Mutating a minibinder against a DUF4442 domain-containing protein

The starting design is a 78-residue minibinder that lays one strand and two helices against its target, a DUF4442 domain-containing protein from a Cyclobacteriaceae bacterium. Nothing here was measured: every structure and outcome comes from computational prediction.

Target sequence: MKDLKKAQRMLWLFGFFKIPLIGFVKPKLLELTDKRMVVKIRLRRKTKNHLGSMYFGSLAIGADLAGAFQSFYIADKMKVKLSIVFKNFEASFLKRPESDVYFISEEGFTIKEMVEETIKTKERVTKDIKISAVTGYPINPEVVSEFVLGLSVKDKS

Starting design: SIRLHFADEEEMRDFSDAIKQSAKKLGVPLTVEESTDPNGTPMLRIDFDFGDDDDDDDEGNYFALFLYLVAYYFLFFR

Predicted structure:
Amino acid sequence: MKDLKKAQRMLWLFGFFKIPLIGFVKPKLLELTDKRMVVKIRLRRKTKNHLGSMYFGSLAIGADLAGAFQSFYIADKMKVKLSIVFKNFEASFLKRPESDVYFISEEGFTIKEMVEETIKTKERVTKDIKISAVTGYPINPEVVSEFVLGLSVKDKS
Amino acid sequence: SIRLHFADEEEMRDFSDAIKQSAKKLGVPLTVEESTDPNGTPMLRIDFDFGDDDDDDDEGNYFALFLYLVAYYFLFFR
Repeated sequence: MKDLKKAQRMLWLFGFFKIPLIGFVKPKLLELTDKRMVVKIRLRRKTKNHLGSMYFGSLAIGADLAGAFQSFYIADKMKVKLSIVFKNFEASFLKRPESDVYFISEEGFTIKEMVEETIKTKERVTKDIKISAVTGYPINPEVVSEFVLGLSVKDKS
Repeated sequence: SIRLHFADEEEMRDFSDAIKQSAKKLGVPLTVEESTDPNGTPMLRIDFDFGDDDDDDDEGNYFALFLYLVAYYFLFFR
């Protein structure tokens, strides 16, 4: 059967939409340290109204971008080319956000250790990382969603 | 696997319907299981069903495919 080849071609097709995906979400990097990253995503009122519950998809995209970019940033600082994938995704959508959403990761040291391990062993390293989505950051933060991403990295250097 | 916990059942069903529409349009064989988690919270489990395609190198990218189904819905169904 050809379903794998169909999915592979669909992945190539989705590559053409990476730019629209980024433009739709419009992430803004607010904080970036060795441990911590905060990415702001504007929740557009018109998009919210037209998509119903698919705005949860926007939250999932934001969590992926935050986790993937933090991993890429750490790898870039270490001069390492990585394969970065998420093997598992768990989300709890606790509240419908009414304003801009901030994605917070404090997993930078965990990711650095994962990168060090894949360099040393040449094996794929997989570990869960946590990301929180809040509104009202930084003055009066309220958690609207929580994510656990199965981050999986492999040294490609 | 992809597991999503929703604040209410209507939100869960709306998301389930939307992701199914994207998958149908793109010919992606996925399964959406509607259930509750141990706390009674509405939950979706989303799995991709490629049945007899057994290149073992490709399983790790199903989350990326899920995200692209979501993005496709935003770009082409609204």

The binder's first strand pairs, backbone to backbone, with the target strand running from Phe89 to Phe93. Its first helix lies across target Met54 and Phe56, and its second covers the target helix from Gly57 to Asp64. Each step is compared with the working design, the best one so far. Below, residues belong to the binder unless marked as the target's.

Step 1 makes Asp52Lys and Leu75Val, which are predicted to be harmless. Loop position 52 has no lasting contact with either charge. In the second helix, Leu75 only grazes target Pro20, so the shorter valine has little to lose. The starting design remains the working design.

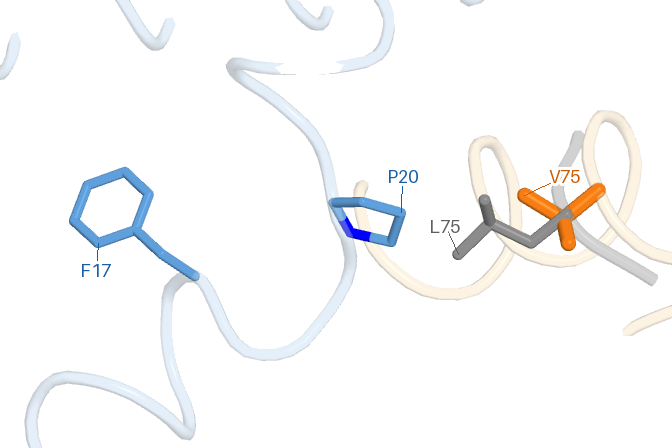
Leu75Val near target Phe17 and Pro20, with the old side chain gray, the new one orange and target residues blue. Here and below, any dashes link polar atoms that lie close in one sampled model; a bond that most other predictions lack is treated as absent in the text.

Step 2 combines Phe6Met, Leu65Lys and Phe76Tyr, and computed binding holds level. On the strand, methionine rests against target Phe56 and Phe93 as phenylalanine did, suggesting that a nonpolar chain can replace the ring. Helix positions 65 and 76 stay off the interface. The binder shifts, losing the backbone bond from Ala7 to target Phe93, and the mutations are dropped.

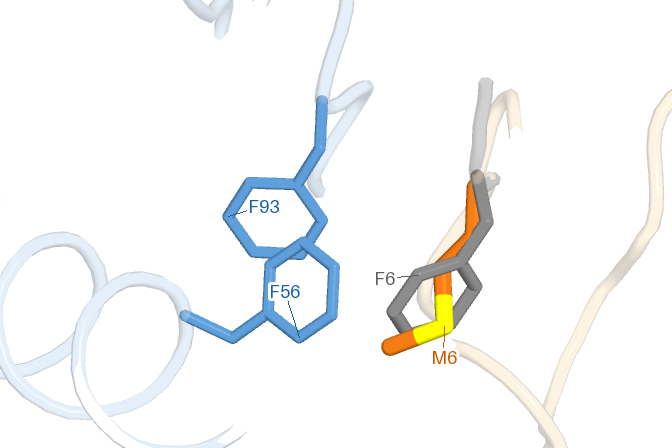
Phe6Met beside target Phe56 and Phe93.

Step 3 tries Phe15Glu, Asp58His and Gly60Gln, a set predicted to be tolerated. In the first helix, glutamate keeps the ring's contact with target Phe56 but gives up target Ser53 and Met54. Gln60 reaches target Val85, while His58 finds no partner. As the binder resettles, Leu4 and Ile19 meet target Phe56, perhaps compensating. None is kept.

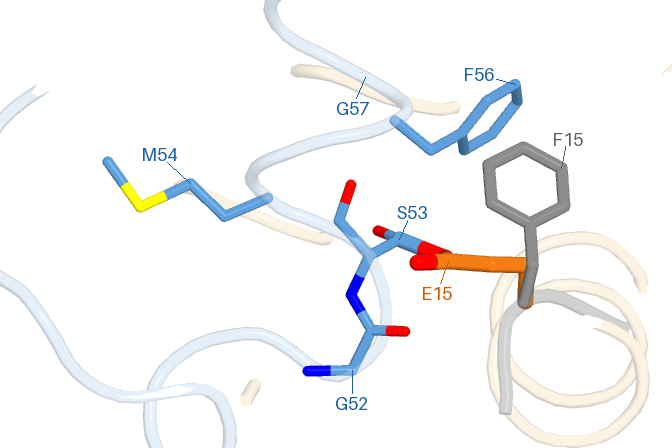
Phe15Glu with target Ser53, Met54 and Phe56.

Step 4, Phe63Met, is predicted to improve binding. From the second helix, the ring lay against target Asp64, Phe86 and Phe89. Methionine keeps only the last of these, while Phe15 gains target Gly57. A flexible chain may let the helices seat more comfortably, though the contacts alone do not explain the gain. Met63 enters the working design.

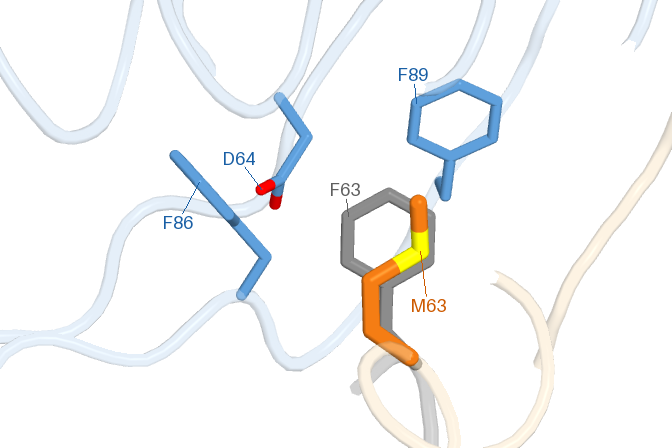
Phe63Met among target Asp64, Phe86 and Phe89.

Step 5 pairs Val70Ile with Arg78Asn, and computed binding goes up. Isoleucine touches target Met54, Gly57 and Ile61 just as valine did, and its extra carbon may better fill the room beside the glycine. The terminal arginine only skimmed target His50 and Leu51, and asparagine makes no lasting contact. Elsewhere, Asp14 gains hydrogen bonds to target Ser53. The credit cannot be divided, and both mutations carry forward.

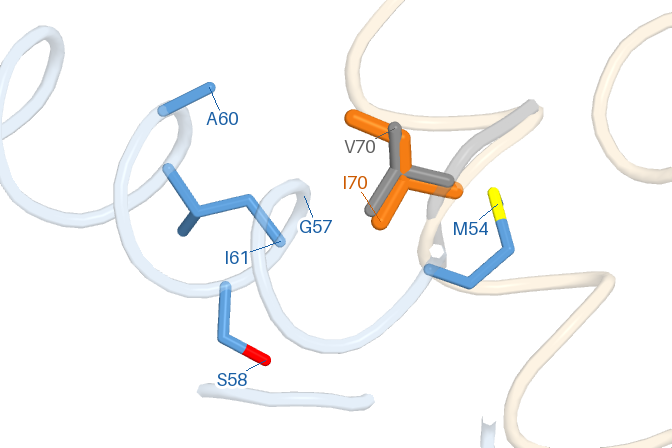
Val70Ile against target Met54, Gly57 and Ile61.

Step 6 brings Ala7Pro and Phe74Leu, together predicted to be advantageous. Just past the strand, proline lacks the amide hydrogen that alanine donated to target Phe93, but lays its ring against target Phe56 and Phe93. The binder shifts, and position 74 trades target Leu51, Met54 and Ser58 for target Phe24 and Tyr55. Phe66 now meets target Phe89, and Asn78 hydrogen-bonds to the backbone of target Lys48. Both mutations are kept.

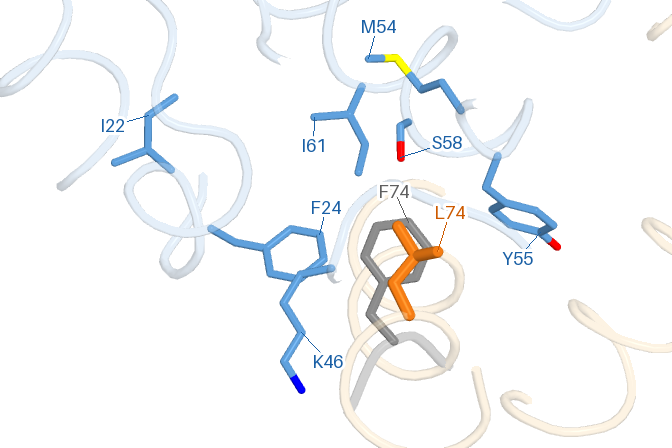
Phe74Leu with target Phe24, Met54, Tyr55 and Ser58.

Step 7, Phe50Asn, is computed to be neutral. Neither side chain at this loop position engages the target. Elsewhere, the first helix gains hydrogen bonds to target Ser53 while Phe15 leaves target Phe56 and Gly57, possibly an even exchange. Phe50 stays.

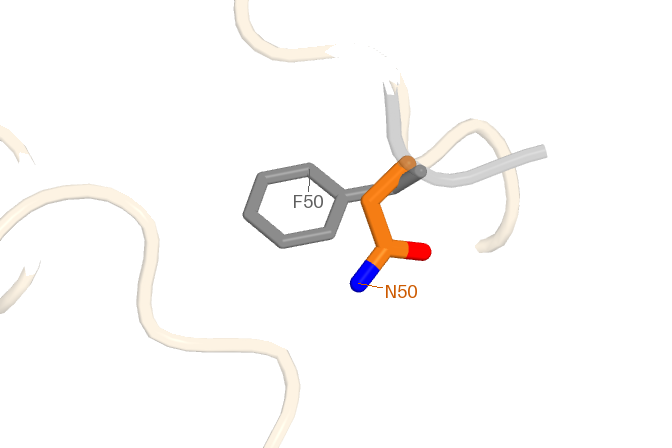
Phe50Asn, with no target residue near enough to draw.

Step 8 makes Arg3Tyr and Glu11Asp, with little change in computed binding. Tyrosine preserves the strand pairing and still leans on target Glu90, but cannot form arginine's salt bridge to it. The shorter Asp11 keeps its salt bridge to target Arg96. A new one, between Glu59 and target Lys87, may offset the loss. The working design is unchanged.

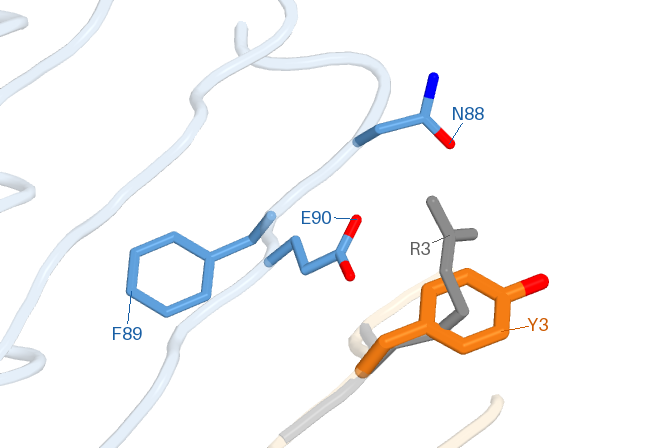
Arg3Tyr alongside target Asn88, Phe89 and Glu90.

Step 9 introduces Glu11Leu and Leu67Gln, which are predicted to be tolerated. Leu11 forfeits the salt bridge to target Arg96 but touches target Ser53 and Phe56. Gln67 stays on target Ile61, exchanges target Ile19 for Pro20, and hydrogen-bonds to target Asp64, which leucine could only lie against. The binder moves, and the gains and losses seem to cancel. Neither mutation is adopted.

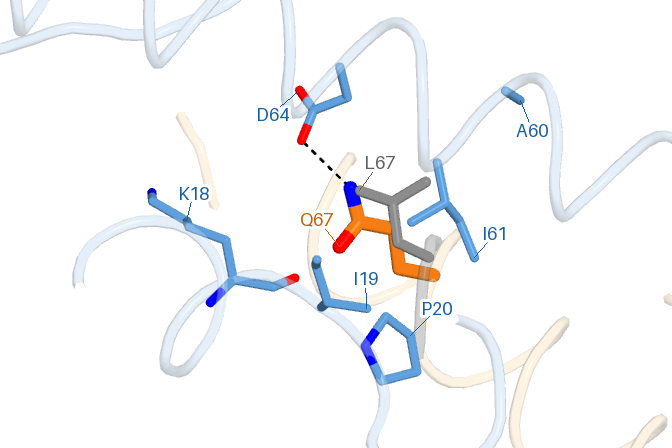
Leu67Gln near target Ile19, Pro20, Ile61 and Asp64.

Step 10 combines Leu4Trp and Leu74Phe, and computed binding goes down sharply. Leu4 sat against target Phe89 and Phe93. Tryptophan adds target Gly57, Ala60 and Ala91, plus a hydrogen bond to the backbone of target Phe89. Yet the binder shifts, taking Ile2 off target Phe89 and Phe15 off target Phe56, as though the large ring were a wedge. Phe74 returns to target Leu51 and Met54. Both are discarded.

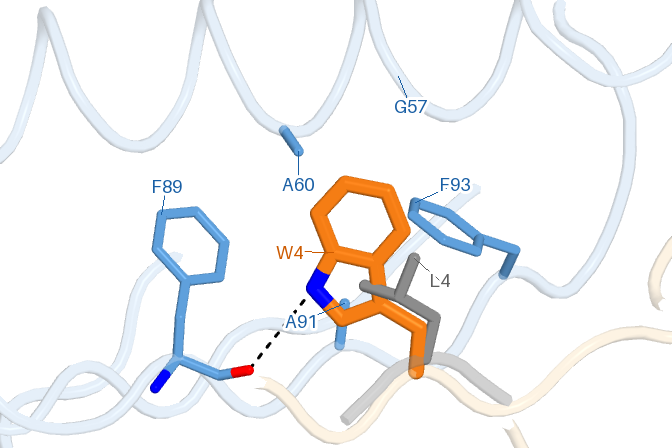
Leu4Trp among target Gly57, Ala60, Phe89, Ala91 and Phe93.

Step 11 makes Leu74Phe alone, and it is predicted to be harmless. The ring swaps target Phe24 and Tyr55 for target Leu51, Met54 and Ser58, apparently a comparable resting place. This points to Trp4 as the problem in step 10, and suggests that Pro7 supplied much of the gain in step 6. Leu74 stays.

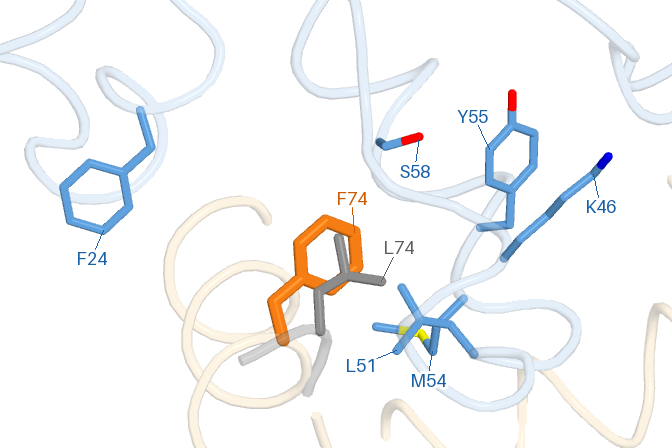
Leu74Phe with target Phe24, Leu51, Met54, Tyr55 and Ser58.

Step 12 tries Glu11Asp, Ala64Phe and Tyr68Lys, a set computed to be favorable. Asp11 holds on to target Phe56 and Arg96. Phe64 reaches target Ile19, covering a nonpolar side chain that alanine did not. Tyr68 rested on target Leu21, which lysine merely brushes, and Phe66 gains target Ala60. The added hydrophobic contact is a plausible cause, but no mutation is isolated. All three join the working design.

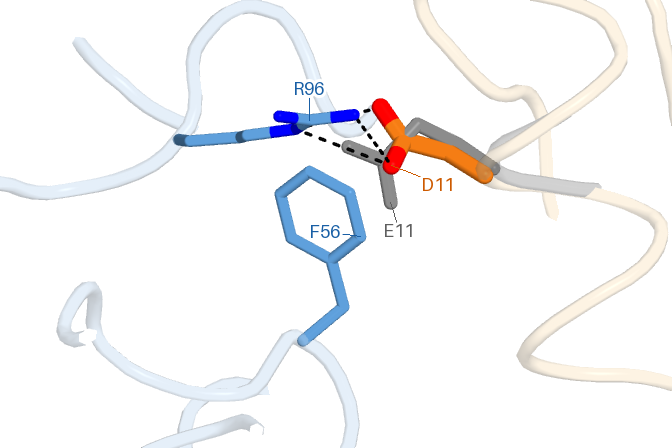
Glu11Asp beside target Phe56 and Arg96.

Step 13 brings Glu10Ala, Asp11Pro and Phe66Gly, predicted to be severely damaging. Glu10 had only a glancing contact with target Arg96. Pro11 still touches target Phe56 but loses the salt bridge, and Gly66 abandons target Ala60 and Phe89 as the binder shifts. Since Leu11 was tolerated without that bridge, the missing ring is a likelier cause, along with the tendency of proline and glycine to destabilize helices. The set is rejected.

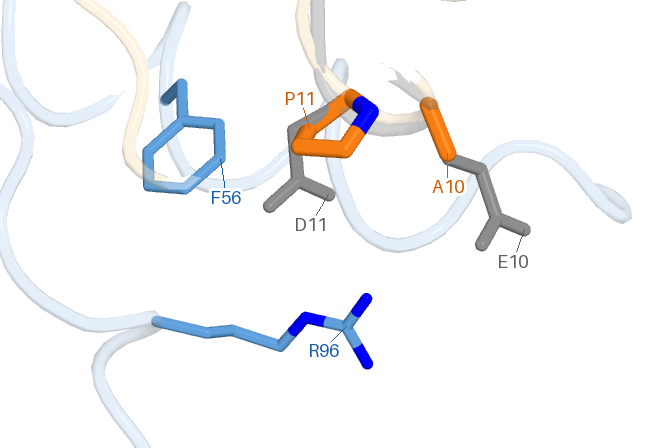
Asp11Pro and Glu10Ala near target Phe56 and Arg96.

Step 14, Ser1Gly, leaves computed binding about where it was. This residue bonds to target Lys87 and Phe89 through its backbone, which glycine can also do. Glu59 slips off target Lys87 at no evident cost. Ser1 is retained.

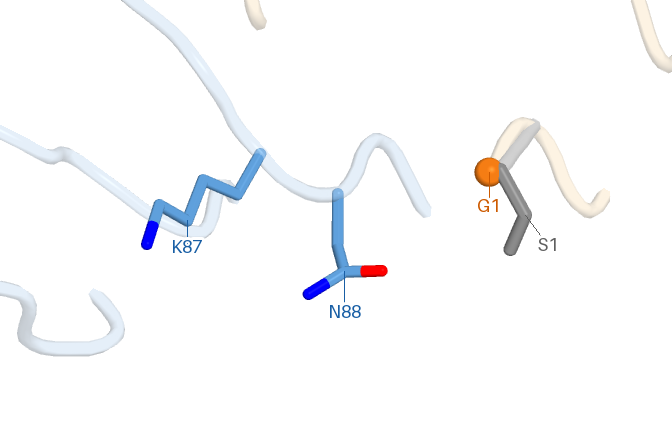
Ser1Gly next to target Lys87 and Asn88.

Step 15 pairs Arg3Lys with Asn78Asp and is predicted to impair binding. Lysine keeps the strand pairing but, despite its charge, misses the salt bridge to target Glu90. Asp78 exchanges the hydrogen bond to the backbone of target Lys48 for a salt bridge with target Arg45. A charge pair at a chain end may not repay those losses, though either mutation could be responsible. Neither is kept.

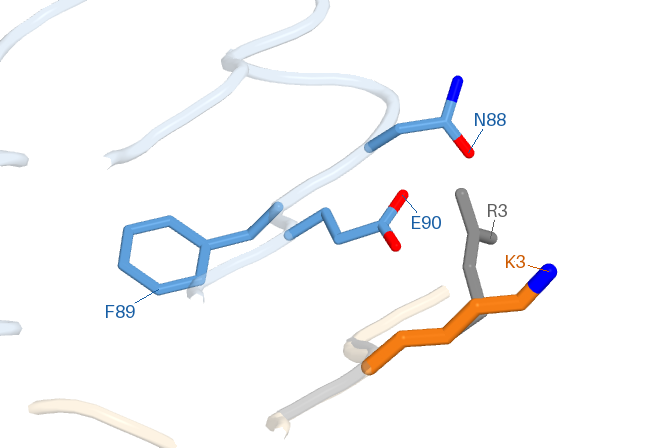
Arg3Lys alongside target Asn88, Phe89 and Glu90.

Step 16 makes Arg3Leu, Glu10Asp and Tyr62Val, which are predicted to be harmful. Leu3 loses the salt bridge to target Glu90, as the tolerated tyrosine did, and position 10 had little contact to lose. Tyr62 lay against target Phe86 and Lys87 and hydrogen-bonded to the target backbone from Phe86 to Asn88. Short, nonpolar valine does none of this, making it the leading suspect. The working design stands.

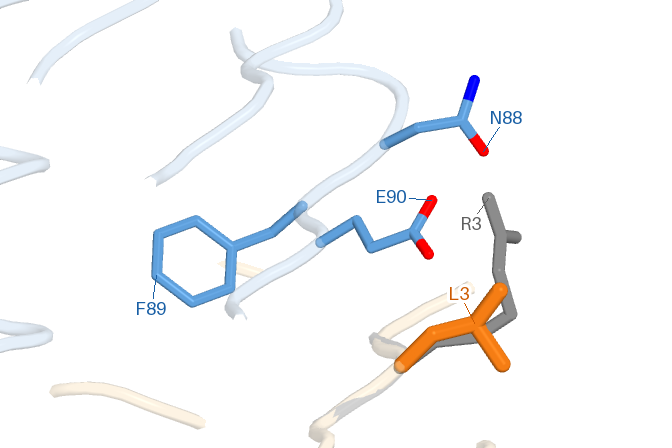
Arg3Leu facing target Asn88, Phe89 and Glu90.

Step 17 combines Met63Tyr and Phe66Thr, and the pair is computed to be unfavorable. Met63 by now touches target Asp64 and Phe89, whereas tyrosine only skims target Ile84, Val85 and Phe86. Threonine loses the contacts of Phe66 with target Ala60 and Phe89. The binder shifts and Phe64 leaves target Ile19, suggesting that this nonpolar patch seats the second helix. Both mutations are dropped.

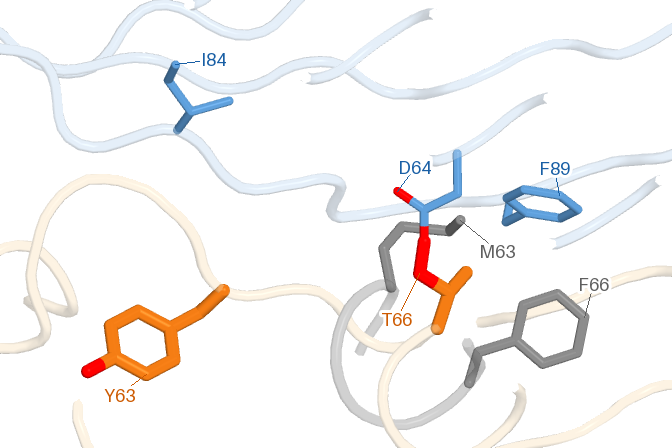
Met63Tyr and Phe66Thr near target Asp64, Ile84 and Phe89, with the old binder laid onto the new pose.

The best design overall is the one from step 12, carrying Ala7Pro, Glu11Asp, Phe63Met, Ala64Phe, Tyr68Lys, Val70Ile, Phe74Leu and Arg78Asn. It is predicted to bind far better than the start, with a confidently modelled interface.

Final design: SIRLHFPDEEDMRDFSDAIKQSAKKLGVPLTVEESTDPNGTPMLRIDFDFGDDDDDDDEGNYMFLFLKLIAYYLLFFN

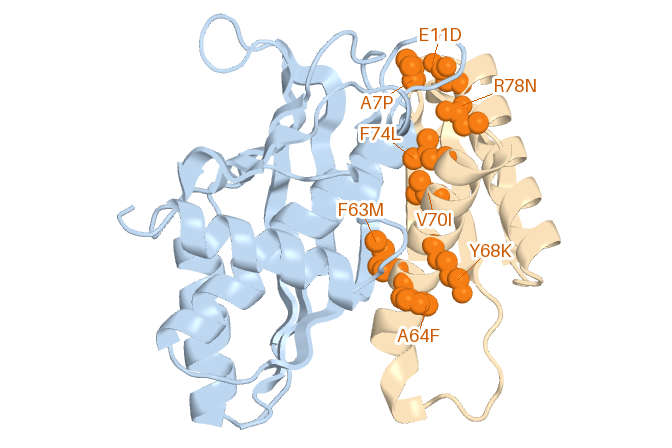
The final complex, with the target pale blue, the binder pale orange and side chains that differ from the start as orange spheres.

The predictions favor a binder whose first strand pairs with target Lys87 through Phe93, with nonpolar side chains covering target Phe56, Phe89 and Phe93. That means leucine at 4, phenylalanine or methionine at 6, and probably proline at 7. In the second helix, methionine at 63 has the most direct support. Tyr62, Phe64, Phe66 and Ile70 are favored on the evidence of combined mutations, and 74 accepts leucine or phenylalanine. Arg3 and an acid at 11 complement target Glu90 and Arg96, although each salt bridge was lost without penalty in one combination.

The predictions argue against tryptophan at 4 and, less cleanly, against small residues at 62 or 66, tyrosine at 63, helix breakers at 11 and 66, and Lys3 together with Asp78. They favor side chains that fit while leaving the strand and both helices seated, even over ones that touch more of the target.